Mutations in an antibody Fv modelled against a maltogenic amylase-like C-terminal domain-containing protein

The starting design is an antibody Fv that sits mainly on the loops of a maltogenic amylase-like C-terminal domain-containing protein from Bacillales. All structures and outcomes here come from computational prediction, and none has been measured in the laboratory.

Target sequence: MFYYYKKLIELRKQNEIIVYGTYELILEDDEEIYAFTRTLGEDKVLVICNFTNNSPTFNLPKDIDFTSTELLISNYETKQNEDISKIVLKPYEARVYRLKK

Starting design: VH: EVQLQESGPSLVKPSQTLSLTCSVTGDSIYFKLWSWIRKFPGNKLEYMGYIVLFGITYYHPSLKSRISITRDTSKNQYYLQLNSVTTEDTATYYCASPSLTVWGAGTTVTVSS VL: DIVLTQSPATLSVTPGDSVSLSCRASQSVLYFLHWYQQKSHESPRLLIKYADELNSGIPSRFSGSGSGTDFTLSINSVETEDFGMYFCQQDLSMPYTFGGGTKLEIK

Co-folded model of the target and the binder:
Amino acid sequence: MFYYYKKLIELRKQNEIIVYGTYELILEDDEEIYAFTRTLGEDKVLVICNFTNNSPTFNLPKDIDFTSTELLISNYETKQNEDISKIVLKPYEARVYRLKK
Amino acid sequence: EVQLQESGPSLVKPSQTLSLTCSVTGDSIYFKLWSWIRKFPGNKLEYMGYIVLFGITYYHPSLKSRISITRDTSKNQYYLQLNSVTTEDTATYYCASPSLTVWGAGTTVTVSS
Amino acid sequence: DIVLTQSPATLSVTPGDSVSLSCRASQSVLYFLHWYQQKSHESPRLLIKYADELNSGIPSRFSGSGSGTDFTLSINSVETEDFGMYFCQQDLSMPYTFGGGTKLEIK
């Protein structure tokens, strides 16, 4: 847990969205996936974590708008051109995206 | 560039414990998921298990009573321990990076009297 | 466990031939199917990830296709360096599993 948090701290030093953006927890009822956003103006950071050894599907809430995505952090090799609206996560997979509207 | 290198004994007697080290360069083992795989005579590959952040492990069910995977992040190494080996554990052992993208050179371990 | 069945077990070809290797899964693995090459006395080399993505540094004569339960590795115009073992591997469901392999050999 807290070493993953240290990785996010490194991103914070380089990205005002993480420092000043408004926090929002998403998928509150999901027992396997922890996900949240930080929003600053039209910029958003999305964090997605699978804390199980299962392969759950992450479904992006429809009220989150974007025109492009950039993968900032992953602990796995990811598929090219992956639609982030629906991601099958591997065991303990963690990803951080920058979303642009 | 990520590189992995297995080290340990090439010969182990039945009933003993097999202990191997994977030394990783080019990336920190701290955050990502790192694996052990073995290849039996006859080209059968078996995924043995992984270690990931917080020292969380997964073990193949057939090995769960005998296997231990540990790590030392200060040395950037992770380890395989397989207890109570038999001749059926004779194999080439590999460590591998996340998503099995990069494999070590492999170390052949023979279990024999 | 998800069983991956590779066919044929052995494929004998002449350099310059084009070939296809099959991998069938006992249940859907979506696109979580990867292909490896292993030559004698070498470690496995990742060729294709996620069914159809060519790994960095792999010649373009290699390609992959399929999804779900049926997957194909294709080699267009086999070269002498391509002879060896080929394995498919799934990482959708634990335990991760490998196919039994296809040996590509010179005719």
């Amino acid at each position: 847990m807290f070493y993953y948090y240290k990785k996010l701290i490194e991103l914070r030093k380089q990205n005002e969205i993480i420092v000043y953006g408004t926090y929002e927890l998403i998928l509150e009822d999901d027992e396997e996936i922890y996900a949240f956003t930080r929003t600053l103006g039209e910029d958003k950071v999305l964090v997605i974590c699978n804390f199980t050894n299962n392969s759950p599907t992450f479904n992006l809430p429809k009220d989150i708008d974007f025109t492009s995505t950039e993968l900032l952090i992953s602990n796995y090799e990811t598929k090219q051109n992956e639609d982030i609206s629906k991601i099958v996560l591997k065991p303990y997979e963690a990803r951080v995206y920058r979303l642009k509207k | 560039e990520v590189q992995l290198q297995e080290s340990g004994p090439s010969l182990v007697k039945p009933s003993q414990t097999l202990s191997l080290t994977c030394s990783v360069t080019g990336d920190s083992i701290y955050f990502k998921l790192w694996s052990w795989i073995r290849k039996f005579p006859g080209n059968k590959l078996e995924y043995m298990g992984y270690i990931v952040l917080f020292g969380i492990t997964y073990y193949h069910p057939s090995l769960k009573s005998r296997i231990s995977i540990t790590r030392d992040t200060s040395k950037n190494q992770y380890y395989l321990q397989l207890n109570s080996v038999t001749t059926e554990d004779t194999a080439t052992y590999y460590c591998a990076s996340p998503s099995l993208t990069v494999w070590g050179a492999g170390t052949t371990v023979t279990v024999s009297s | 466990d998800i069983v991956l069945t590779q066919s044929p077990a052995t494929l004998s070809v002449t350099p310059g031939d084009s070939v296809s290797l099959s991998c069938r899964a006992s249940q859907s693995v979506l696109y979580f199917l990867h292909w490896y090459q292993q030559k004698s006395h070498e470690s496995p080399r990742l060729l294709i990830k996620y069914a159809d993505e060519l790994n960095s540094g792999i010649p373009s004569r290699f390609s992959g296709s399929g999804s779900g339960t049926d997957f194909t590795l294709s080699i267009n115009s086999v070269e002498t360096e391509d002879f060896g073992m080929y394995f498919c591997q799934q990482d959708l469901s634990m335990p991760y599993t490998f196919g039994g392999g296809t040996k590509l050999e010179i005719k």

Heavy- and light-chain residues carry the prefixes H: and L:, and target residues carry none. Numbering is sequential along each chain.

In CDR-H1, H:Y30 touches Y3, H:F31 lies against Y4, I73 and N75, and H:K32 and H:L33 meet N75 and Y76, respectively. H:Y50, H:V52 and H:I56 of CDR-H2 gather around Y92, while H:S99 of CDR-H3 hydrogen-bonds to the backbone of E77. On the light chain, L:Y50 runs along E77 to K79 and reaches K90, and L:F32 covers V88 and K90. Salt bridges join L:K49 to E77, L:E53 to K79 and L:D91 to K90. Each design below is compared with the parent sequence, meaning the best one found up to that point.

1. With H:L53→F, predicted binding is improved. The leucine in CDR-H2 has no consistent contact with the target, whereas the phenylalanine rests against the loop residues F51 and Y92. The larger, flat ring probably reaches an aromatic surface that leucine leaves uncovered. This design becomes the parent sequence.

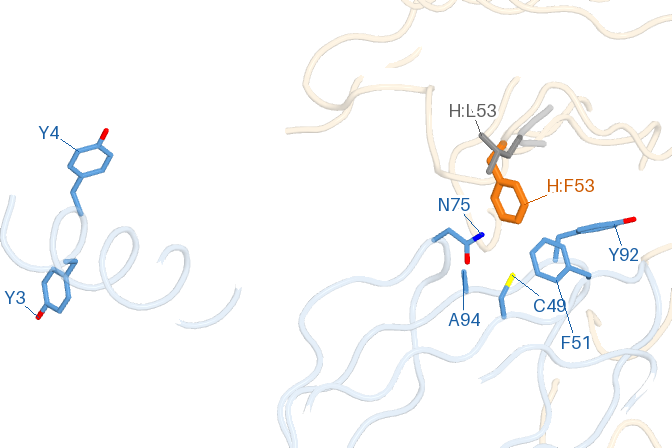
H:L53→F near F51 and Y92, with the old side chain in gray, the new one in orange and target residues in blue. Dashes in these pictures mark polar contacts in a single prediction; some don't hold up in repeat predictions, and the text doesn't count them.

2. L:F32→Q greatly reduces predicted binding. In CDR-L1, the phenylalanine lies over V88, on a target strand, and the neighbouring K90. Glutamine only grazes them. A flexible, polar amide is likely a poor cover for a surface built from valine and the hydrocarbon stem of lysine. The parent keeps L:F32.

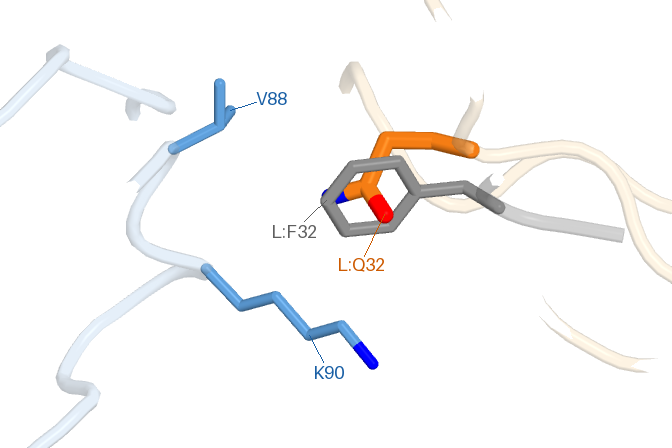
L:F32→Q beside V88 and K90.

3. For L:F32→D, predicted binding is also greatly reduced. The aspartate forms a salt bridge with K90 but gives up the packing on V88. Meanwhile L:D91 loses its own bridge to K90, L:Y50 stops packing on that lysine and L:Y31 leaves K79. New contacts from H:S28 to Y3 and H:Y30 to Y4 do not compensate. The added charge appears to displace an existing ion pair while stripping away nonpolar cover, and it is discarded.

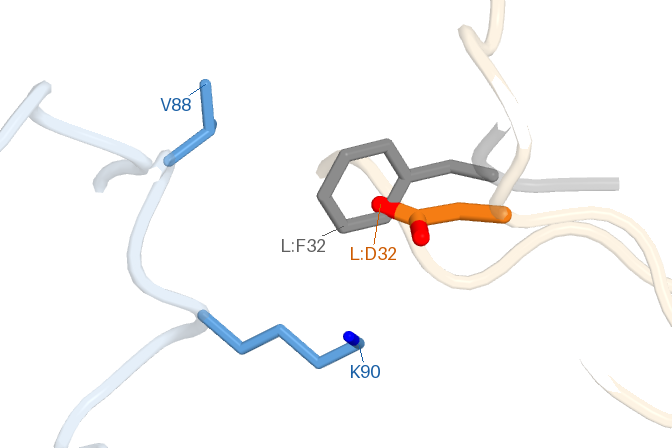
L:F32→D with V88 and K90.

4. H:Y58→W leaves predicted binding essentially unchanged. The CDR-H2 tyrosine only brushes N53, and the broader tryptophan settles against it. Extra contact with this small, polar loop residue seems to be worth little, so the parent sequence stays as it is.

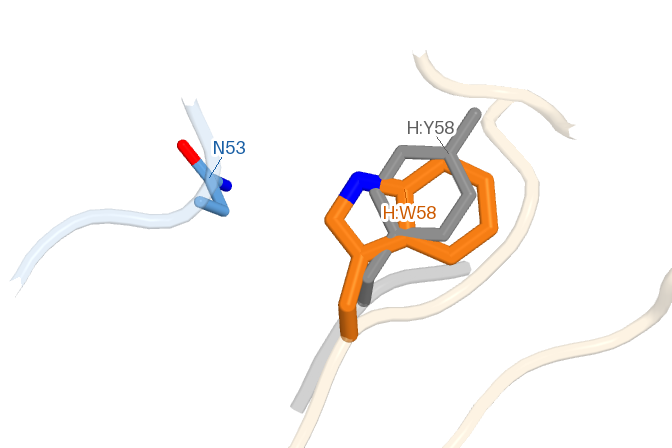
H:Y58→W next to N53.

5. Predicted binding is reduced by H:K32→H. Lysine and histidine both lie against N75 from this CDR-H1 position, so the contacts do not explain the difference. Histidine is shorter, stiffer and usually uncharged, but which of these properties matters, if any, is unclear. H:K32 is retained.

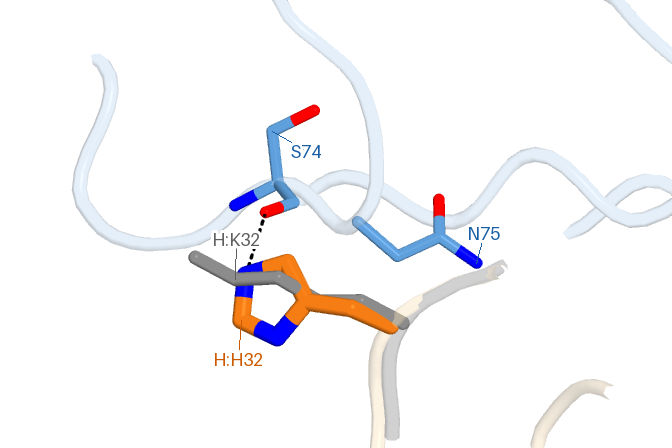
H:K32→H near S74 and N75.

6. The mutation H:F31→I reduces predicted binding. In the parent, the CDR-H1 ring spans N75 and the nonpolar strand residues I73 and A94. Isoleucine keeps only a faint touch on N75. Although it is also hydrophobic, its shorter, branched side chain apparently cannot reach across the patch, and phenylalanine stays.

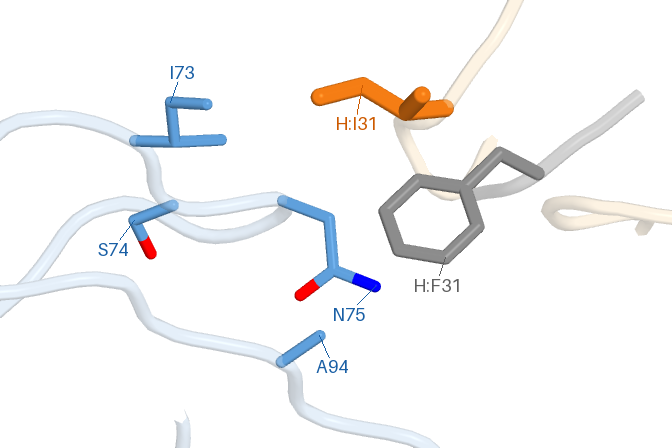
H:F31→I with I73, S74, N75 and A94.

7. When H:S99→D is combined with L:F32→I, predicted binding is greatly reduced. The aspartate keeps serine's contact with E77 and the hydrogen bond to its backbone, and adds packing on Y76 and a salt bridge to K90. L:Y96 also gains a hydrogen bond to Y76. The isoleucine, however, makes little contact with V88 or K90. Losing that cover would fit designs 2 and 3, but the two mutations cannot be separated here, and neither is kept.

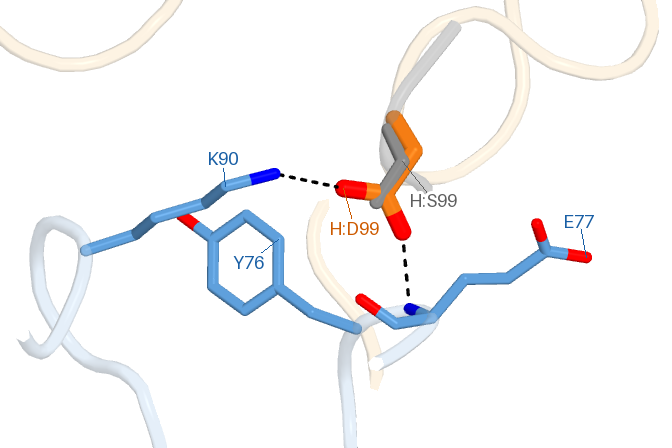
H:S99→D beside Y76, E77 and K90.

8. H:S99→N gives improved predicted binding. Asparagine preserves the hydrogen bond to the E77 backbone and packs on Y76 as well as E77. Elsewhere, H:T101 gains a hydrogen bond to E77 and H:Y58 closes on N53, while H:F53 slips off F51 and L:Y50 no longer packs on K90. A slightly larger, neutral polar group plausibly fits this loop more fully than serine without placing a charge beside the glutamate. The mutation joins H:F53 in the new parent sequence.

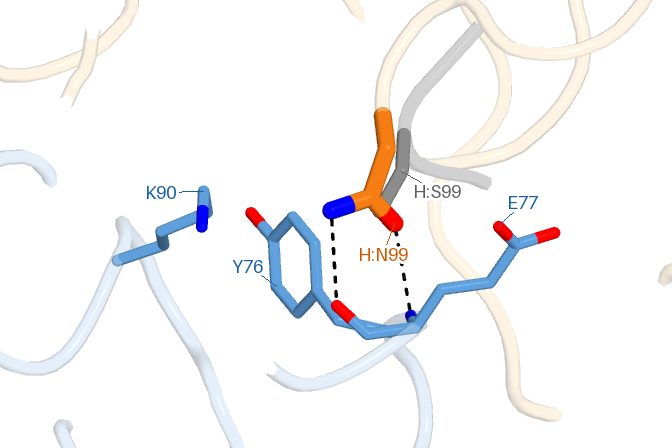
H:S99→N with Y76, E77 and K90.

9. Together, H:I56→K and H:Y58→R reduce predicted binding. The lysine still lies on Y92, as the isoleucine does, and the arginine keeps the contact with N53 while adding a hydrogen bond to its backbone. Farther away, H:T101 loses its hold on E77 and L:M94 leaves P91. Two flexible cations without a salt bridge to the target may suit this surface less well than the uncharged originals, though neither can be singled out. Both are dropped.

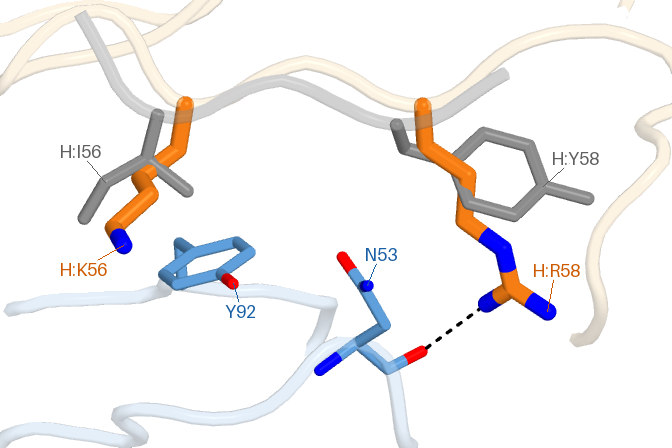
H:I56→K and H:Y58→R near Y92 and N53.

10. With H:F53→Y and L:Y96→W, predicted binding is improved. Of the target's two aromatic residues here, the parent's phenylalanine rests only on Y92. Tyrosine reaches F51 too, and hydrogen-bonds to the Y92 backbone. In CDR-L3, L:Y96 only skims Y76, K90 and P91, whereas tryptophan sits against P91. A hydroxyl anchoring one ring and an indole stacking on proline are both plausible gains, and their shares are unknown. Both mutations enter the parent sequence.

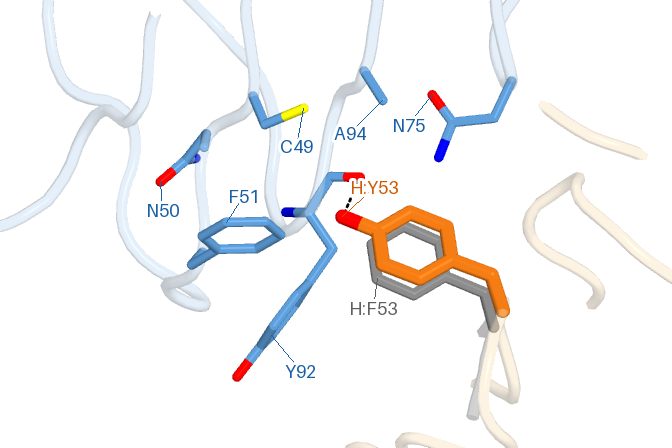
H:F53→Y among target residues including F51, N75 and Y92.

11. Predicted binding is greatly reduced with L:Y50→D. The CDR-L2 tyrosine lies along T78 and K79 and hydrogen-bonds to both K90 and the backbone of E77. The variant cannot be placed on the target with confidence, so its contacts are unknown. Despite the nearby lysines, a short carboxylate presumably cannot replace a ring that links two target loops, and it might also be repelled by E77. The parent keeps L:Y50.

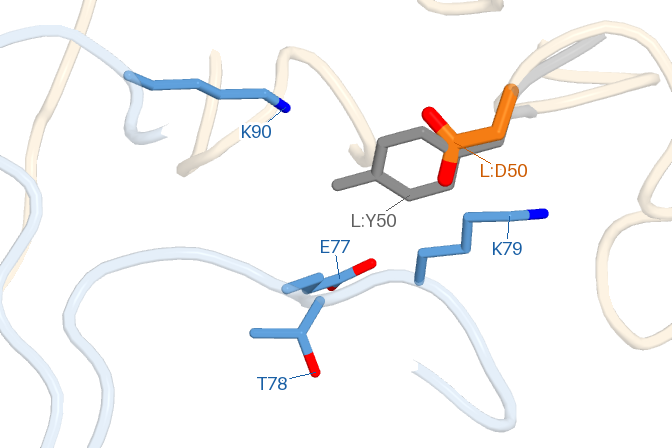
L:Y50→D laid onto the parent's pose, with E77, T78, K79 and K90.

12. L:D91→G results in reduced predicted binding. The CDR-L3 aspartate lies against K90 and forms a salt bridge with it, while glycine has no lasting target contact. L:F32 also leaves K90, L:Y31 leaves K79 and L:Y50 loses its bond to the E77 backbone. The heavy chain gains a backbone hydrogen bond from H:L33 to N75, plus packing of H:Y53 on N75 and H:P98 on Y76. The pattern suggests that the ion pair helps seat the light chain. The mutation is not carried forward.

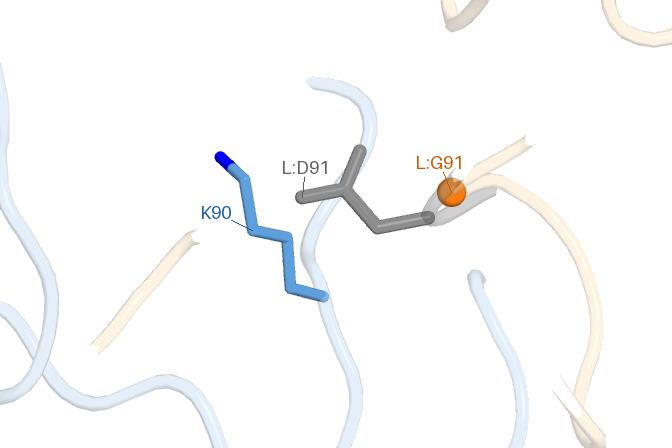
L:D91→G opposite K90.

13. After L:F32→L, predicted binding is about unchanged. Leucine holds the contact with V88 but not with K90, and the salt bridge from L:E53 to K79 disappears. The glutamine, aspartate and isoleucine tried here, on earlier parents, all fail to cover V88. Nonpolar contact with that valine therefore seems to matter more than aromaticity. With no gain, L:F32 remains in place.

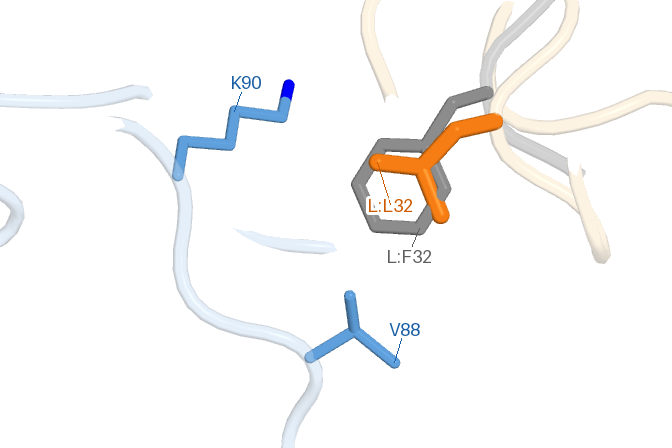
L:F32→L against V88 and K90.

14. For L:D91→S, predicted binding is reduced. Serine does not engage K90, and the same light-chain losses and heavy-chain gains appear as with glycine. A small polar side chain is thus no substitute, which points to the charge and reach of aspartate as the useful features. The parent sequence is kept.

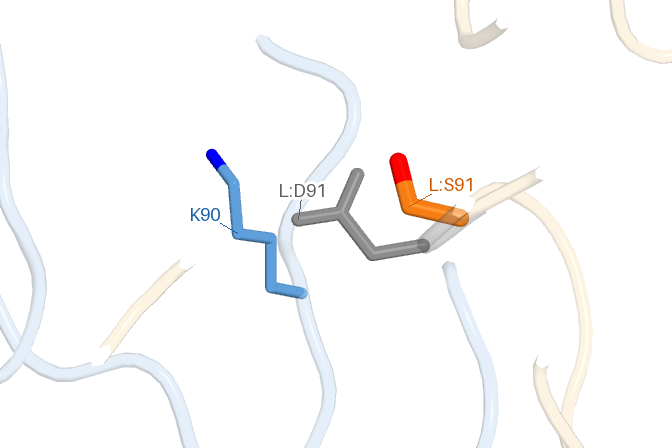
L:D91→S opposite K90.

15. The pair L:Y31→S and L:D91→F reduces predicted binding. In CDR-L1, serine gives up the tyrosine's packing on K79, while the phenylalanine in CDR-L3 hardly meets K90 and cannot form the salt bridge. L:F32 comes off K90, and L:Y50 loses T78 and its bond to the E77 backbone. H:L33 and H:P98 gain the contacts seen in design 12. Replacing L:D91 alone is already unfavorable in designs 12 and 14, so the cost of L:Y31→S is unknown. Neither mutation is adopted.

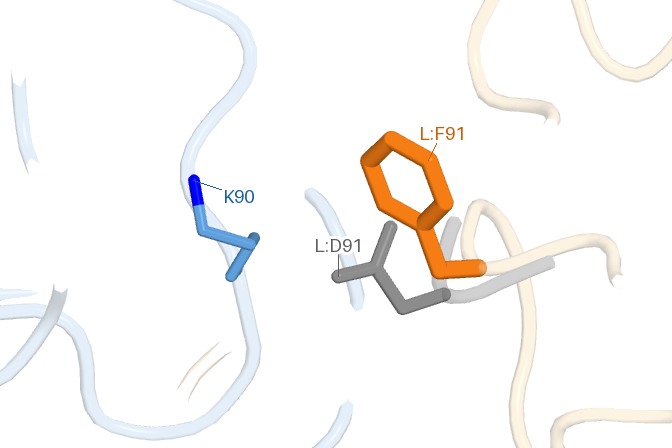
L:D91→F near K90.

16. Predicted binding is effectively unchanged by H:L33→P. The CDR-H1 leucine rests on Y76, and proline touches both Y76 and N75. H:Y50 gains a hydrogen bond to N53, while H:F31 loses contact with S74. These small shifts may cancel out, and the site seems to accept either nonpolar residue. The parent retains leucine.

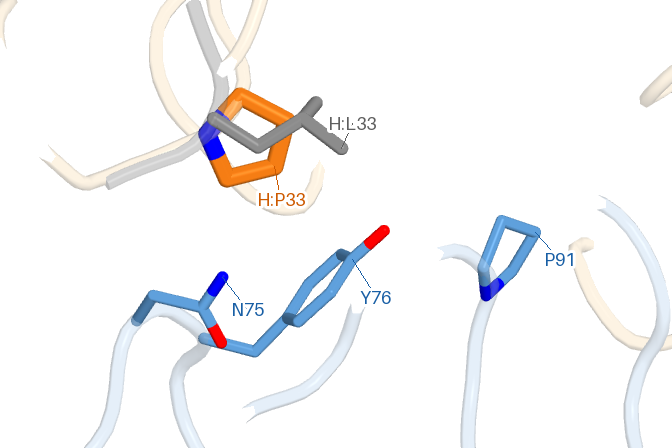
H:L33→P with N75, Y76 and P91.

17. Combining H:K32→G with H:N99→D reduces predicted binding. Glycine keeps little of the lysine's contact with N75. Aspartate preserves asparagine's packing on Y76 and E77 and the backbone hydrogen bond, and adds a salt bridge to K90. However, it brings a negative charge close to E77, and H:T101 loses its packing and hydrogen bond there. Either this repulsion or the missing lysine could be responsible, and both mutations are set aside.

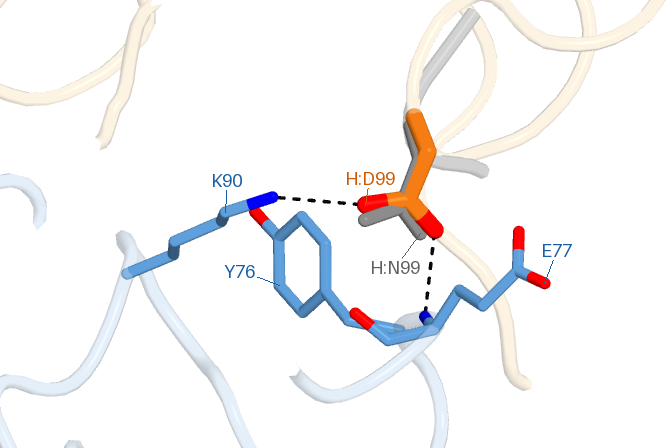
H:N99→D beside Y76, E77 and K90.

The best sequence overall is design 10, which differs from the start by H:L53→Y (by way of phenylalanine), H:S99→N and L:Y96→W. Its predicted binding is greatly improved over the starting design, and its interface is modelled with confidence.

Final design: VH: EVQLQESGPSLVKPSQTLSLTCSVTGDSIYFKLWSWIRKFPGNKLEYMGYIVYFGITYYHPSLKSRISITRDTSKNQYYLQLNSVTTEDTATYYCASPNLTVWGAGTTVTVSS VL: DIVLTQSPATLSVTPGDSVSLSCRASQSVLYFLHWYQQKSHESPRLLIKYADELNSGIPSRFSGSGSGTDFTLSINSVETEDFGMYFCQQDLSMPWTFGGGTKLEIK

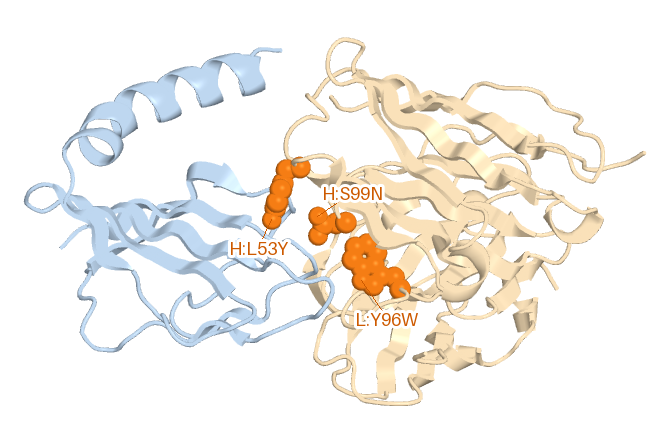
The final complex, with the target in pale blue, the binder in pale orange and the side chains that differ from the start as orange spheres.

Against this target, the predictions favor nonpolar cover on several separate patches. The F51 and Y92 surface suits an aromatic residue at H:53, where tyrosine can also bond to the backbone. The I73, N75 and A94 patch prefers phenylalanine to isoleucine at H:31, and V88 is served by phenylalanine or leucine at L:32. Tryptophan at L:96 fits against P91, although it is tested only alongside H:Y53.

Around E77 and K90, the predictions favor precisely placed polar groups: tyrosine at L:50 to link the two loops, aspartate at L:91 to pair with K90, and neutral asparagine at H:99 against Y76 and E77. Lysine is preferred to histidine at H:32, while H:33 and H:58 tolerate the proline and tryptophan tried there.

The changes to avoid are replacing the L:Y50 ring with a short acid, putting glutamine or aspartate over V88, and removing the charge at L:91. Cations at both H:56 and H:58 are also disfavored. Further acids near K90 call for caution, since every design that gains a new salt bridge to it has reduced predicted binding, though those with H:D99 also carry a second mutation.